Design review of a minibinder against an Actinomycetes HIT-like protein

The target is a HIT-like protein from Actinomycetes. The site lies near its N terminus, on a short helix and neighbouring loops that offer small hydrophobic side chains and exposed backbone.

Target sequence: MADECLFCGIVSGVVPGVRVAEDAKTYAFMDINPASDGHLLVVPKRHSKDLLEIPADDLSAVTLTAQRIAHAVVTELGADGVNLLNCCGAHAWQTEFHFHFHVIPRYVNKSKDRLGLPWAPGIRGDLHAISALGNRLSHALA

Starting minibinder, 65 residues: RTAAEYRDDPRYDRIRELYETDPVLAEVFFTGDLTPEEEAQLREILTPGEFEALEEALEYVRAHR

All structures and binding effects here are model predictions, and experiments might show something different. Each mutant is made from the current lead, initially the starting design, and its substitutions carry forward only if it outperforms that lead.

1. R to Q at position 16, with A to E at position 57, underperforms heavily in silico. In the current lead, R16 in helix 1 hydrogen-bonds to the backbone of target G13 and rests on target P16, while A57 in helix 4 meets target V14. The mutant has no reliable placement. Glutamine may lack the reach, or glutamate may sit badly against a hydrophobic surface.

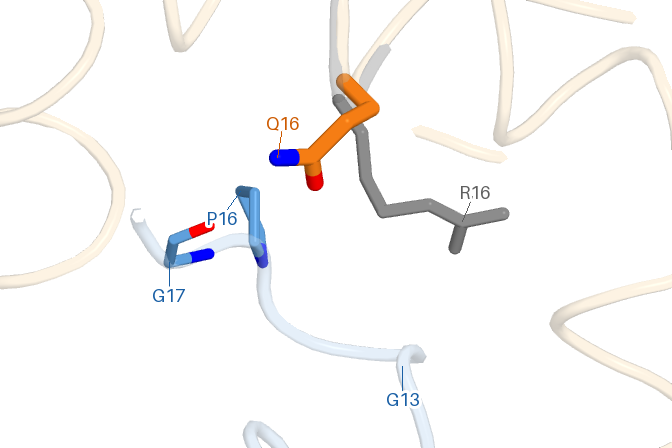
R to Q at position 16, overlaid on the earlier pose, with the old side chain gray, the new one orange and target G13, P16 and G17 blue. Each close-up shows one of several predicted models, with close polar atoms joined by dashes; the text goes by what most predictions agree on, which may be fewer bonds.

2. With Y to V at position 19 and Y to K at position 60, the mutant underperforms by a wide margin in silico. Binder Y19 covers target P16 and G17. Binder Y60 lies against target C5, G9, V14 and V15, hydrogen-bonding to target E4 and the backbone of C5 and G9. No dependable complex emerges, plausibly because neither replacement offers a flat ring or a hydroxyl.

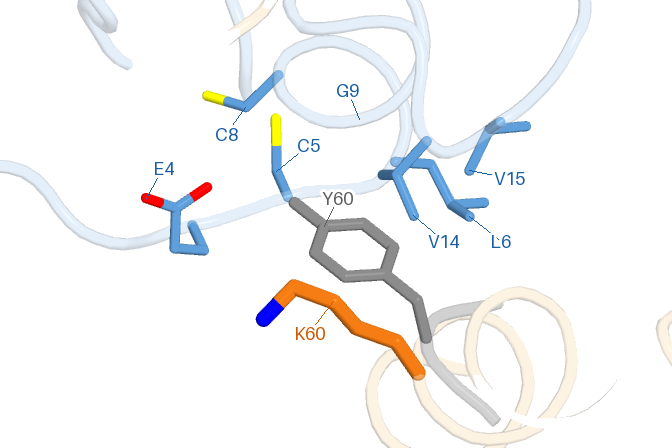
Y to K at position 60, overlaid on the earlier pose, near target E4, C5, G9, V14 and V15.

3. E to I at position 20, with F to Y at position 30, outperforms in silico and becomes the current lead. Binder Y30 in helix 2 keeps the ring contact with target I32 and adds a hydrogen bond to target N33. Binder position 20 only grazes the target before and after. The new hydroxyl is a plausible source of the gain, though the pairing leaves that unproven.

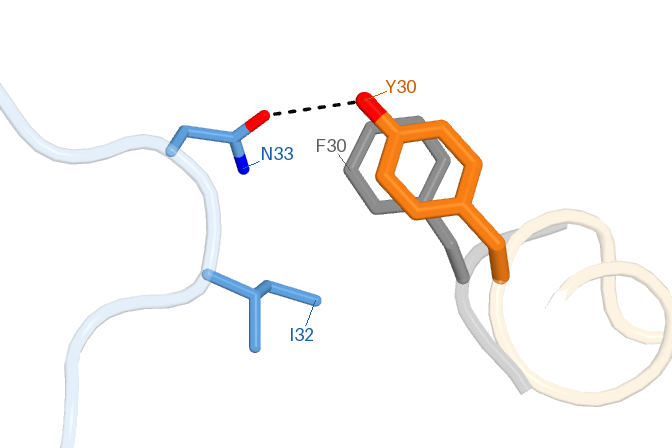
F to Y at position 30, beside target I32 and N33.

4. Combining R to S at position 7 with H to Y at position 64 gives a mutant that greatly underperforms in silico. Binder R7 reaches from a loop to the backbone of target V11 and forms a salt bridge with target E22. Binder H64 lies along target E4, C5 and L6. The mutant's position is uncertain; serine may be too short, or tyrosine too large.

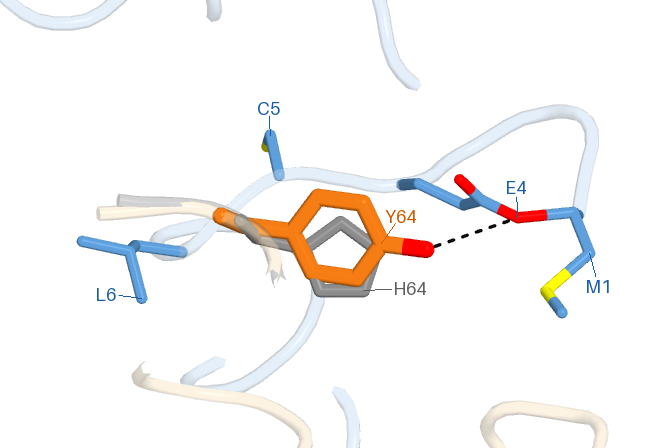
H to Y at position 64, with target M1, E4, C5 and L6.

5. Y to F at position 6, with Y to W at position 12, underperforms sharply in silico. Both binder positions still touch target V14, but residue 6 shifts from target S12 to G13, and binder R16 loses its hydrogen bond to the G13 backbone. Even exchanges between aromatic rings appear able to disturb a neighbour's polar contact.

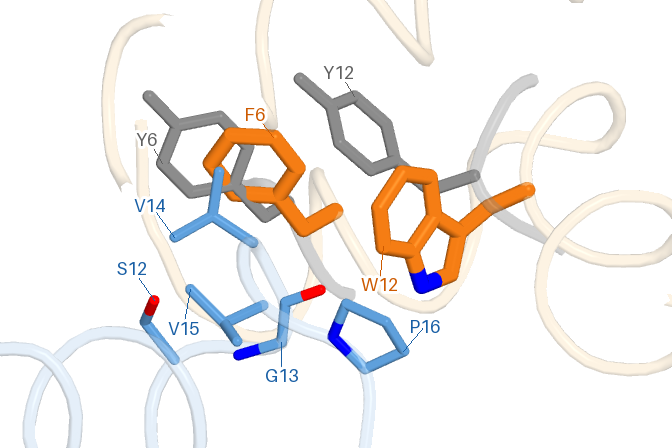
Y to F at position 6 and Y to W at position 12, along target S12 to P16.

6. The mutant carrying F to W at position 29 and V to W at position 61 underperforms severely in silico. Binder F29 sits on target P16, and binder V61 fits against target L6 and V15. With the tryptophans, no convincing arrangement is found. Both are hydrophobic, so excess bulk is the likelier problem.

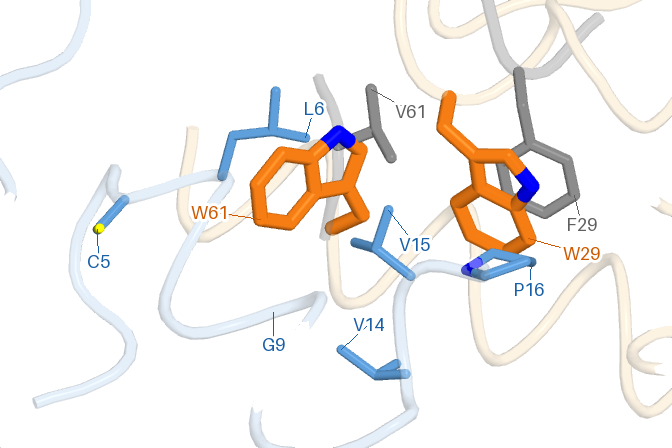
V to W at position 61 and F to W at position 29, near target L6, V15 and P16.

7. R to W at position 7, with A to V at position 57, strongly underperforms in silico. Binder W7 trades arginine's links to target V11 and E22 for contact with target S12 and G13, including a hydrogen bond to the S12 backbone. Binder V57 only brushes target V14, where alanine sits snugly. The branched side chain may hold the surfaces apart, and the lost salt bridge may also matter.

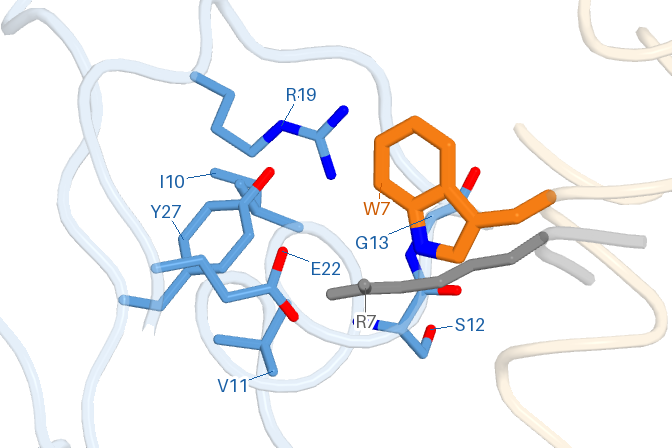
R to W at position 7, with target V11, S12, G13 and E22.

8. When A to P at position 3 accompanies F to Y at position 29, the mutant underperforms heavily in silico. In the current lead, A3 touches target S12 and F29 touches target P16, but the mutant cannot be placed with confidence. Proline may restrict the binder's opening loop, or the added hydroxyl may lack a partner in nonpolar surroundings.

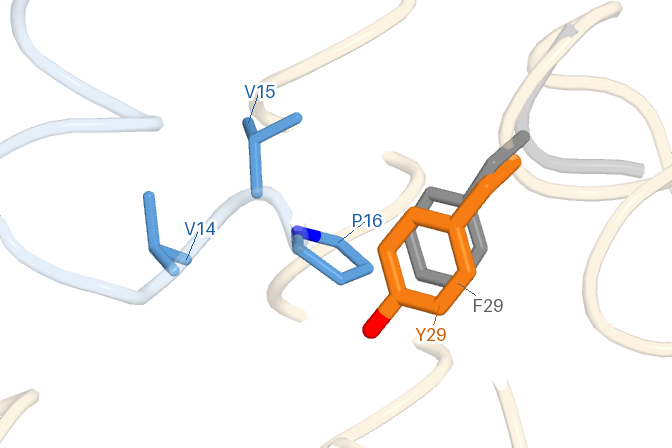
F to Y at position 29, beside target V14, V15 and P16.

9. F to M at position 29, with A to L at position 57, underperforms by a large margin in silico. The original residues meet target P16 and V14 respectively, and their replacements yield no trustworthy complex. Methionine gives up the aromatic face that suits proline, while leucine may overfill the space around alanine.

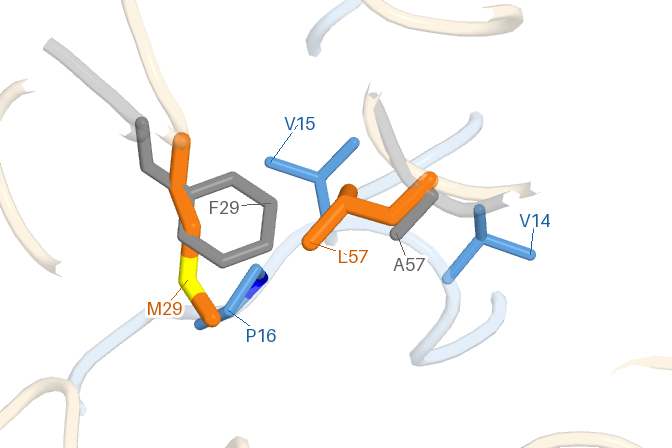
A to L at position 57 and F to M at position 29, near target V14, V15 and P16.

10. With R to K at position 1 and Y to F at position 12, the mutant outperforms in silico and becomes the current lead. Binder position 1 makes no lasting target contact in either form. Binder F12 keeps the contact with target V14, and binder R16 regains its packing against target P16. A ring without a hydroxyl may suit this valine better, although an indirect effect of lysine cannot be excluded.

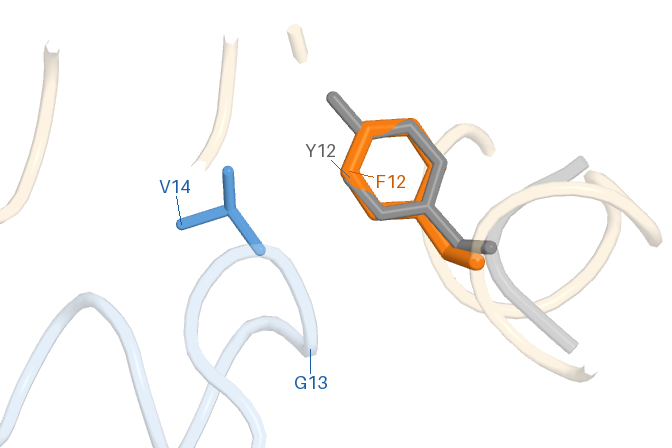
Y to F at position 12, beside target G13 and V14.

11. R to K at position 7, with Y to T at position 60, greatly underperforms in silico. No reliable binding geometry remains. Lysine keeps the charge of binder R7 but may not reproduce its bonds to target V11 and E22. Threonine keeps a hydroxyl but is probably too short to cover target V14 and V15 while reaching the backbone of target C5 and G9.

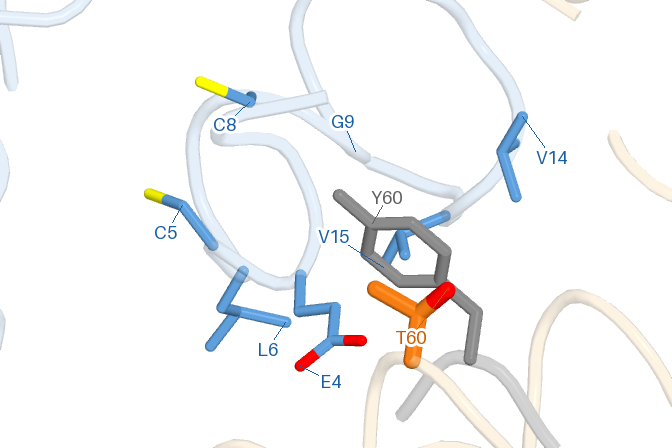
Y to T at position 60, among target C5, G9, V14 and V15.

12. The pairing of Y to Q at position 6 and H to G at position 64 underperforms severely in silico. Binder Q6 gains a hydrogen bond to target S12, but binder G64 gives up the packing on target E4, C5 and L6. Binder Y60 also loses its bond to the C5 backbone, and binder E59 approaches the like-charged target E4. These costs seem to outweigh the new bond.

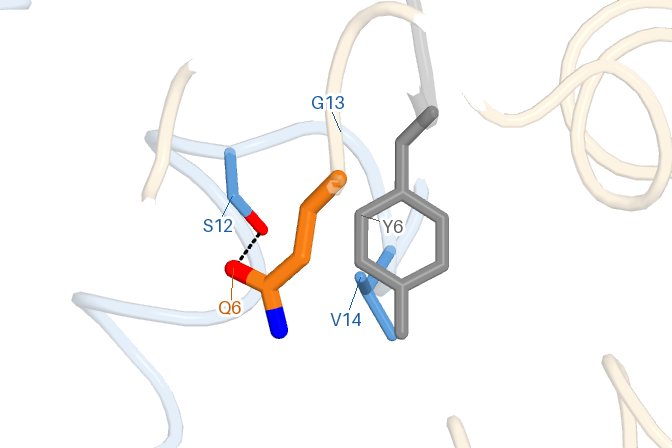
Y to Q at position 6, with target S12, G13 and V14.

13. Y to W at position 19, with H to D at position 64, underperforms sharply in silico. Binder W19 keeps target P16 and G17 and extends to V18. Binder D64 bonds to the backbone of target L6, but loses histidine's packing and sits near negatively charged target E96. Binder Y60 again loses its bond to target C5, suggesting that disruption along helix 4 outweighs the added contacts.

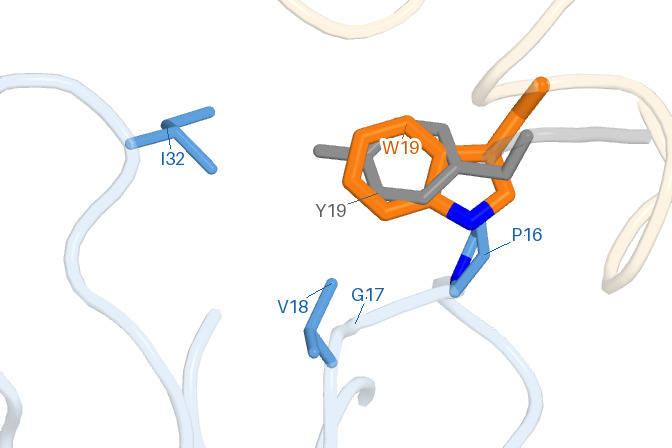
Y to W at position 19, with target P16, G17, V18 and I32.

14. Given R to V at position 16 and R to L at position 65, the mutant strongly underperforms in silico. Its placement on the target is unresolved. Binder R65 only skims target L6, so suspicion falls mainly on position 16, where a valine side chain cannot hydrogen-bond to target G13.

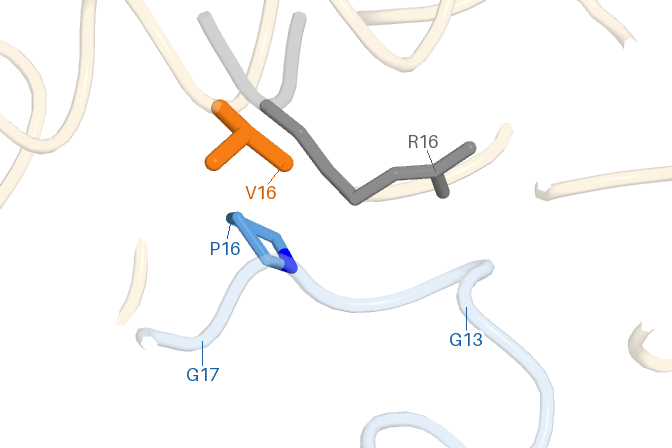
R to V at position 16, near target G13, P16 and G17.

15. A to T at position 3, with Y to N at position 19, underperforms by a wide margin in silico. No well-defined complex is predicted. Asparagine probably cannot replace the broad ring over target P16 and G17, and threonine may crowd the spot where binder A3 meets target S12.

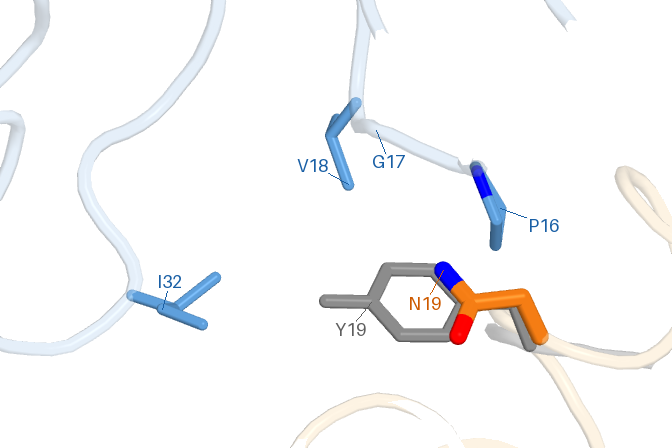
Y to N at position 19, with target P16, G17, V18 and I32.

16. T to S at position 2, with I to E at position 20, outperforms in silico and becomes the current lead. The restored binder E20 now rests against target V18, presumably through its methylene groups. Binder S2 only brushes target E4, but binder A3 gains backbone hydrogen bonds to target E4 and S12 and packs against C8. Binder A3 and Y6 give up packing on target S12, and Y6 also leaves G13. A reseated opening loop may explain the gain, but neither substitution is tested alone.

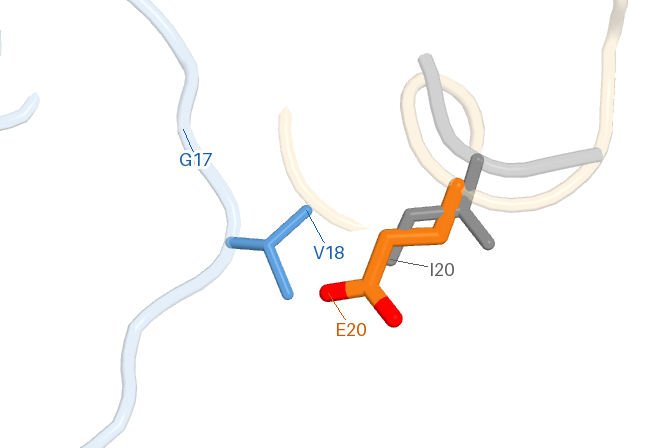
I to E at position 20, beside target G17 and V18.

Mutant 16 is the best design overall and far outperforms the start in silico. It carries R to K at position 1, T to S at position 2, Y to F at position 12 and F to Y at position 30.

Final sequence: KSAAEYRDDPRFDRIRELYETDPVLAEVFYTGDLTPEEEAQLREILTPGEFEALEEALEYVRAHR

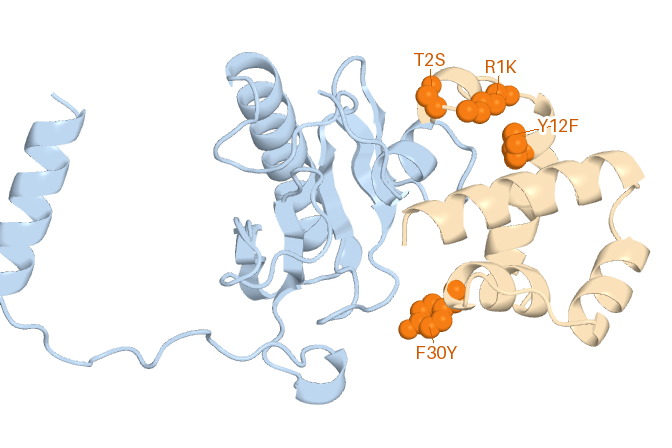
The final complex, with the target pale blue, the binder pale orange and side chains that differ from the start as orange spheres.

The predictions favor a binder that surrounds target V14, V15 and P16 with closely fitted nonpolar groups and hydrogen-bonds to the backbone nearby. Because substitutions come in pairs, each positional preference is an inference. On the binder, the favored set is Y6, F12 and a small A57 against target V14, with Y19 and F29 over target P16. Binder R16 supplies a long donor to target G13, and binder Y60 combines ring packing with bonds to target E4 and C5. Binder V61 and H64 cover target L6 with moderate bulk.

At the edges, the predictions favor a hydroxyl-bearing ring at binder position 30 for target I32 and N33, and an A3 whose backbone can reach target E4 and S12. Binder R7 is less clear: every mutant replacing it underperforms, yet its salt bridge is absent from the final complex. The predictions argue against enlarging binder positions 57 and 61, removing the rings at 19 and 60, shortening R16, replacing F29 or H64, and introducing tryptophan at the contact positions tried.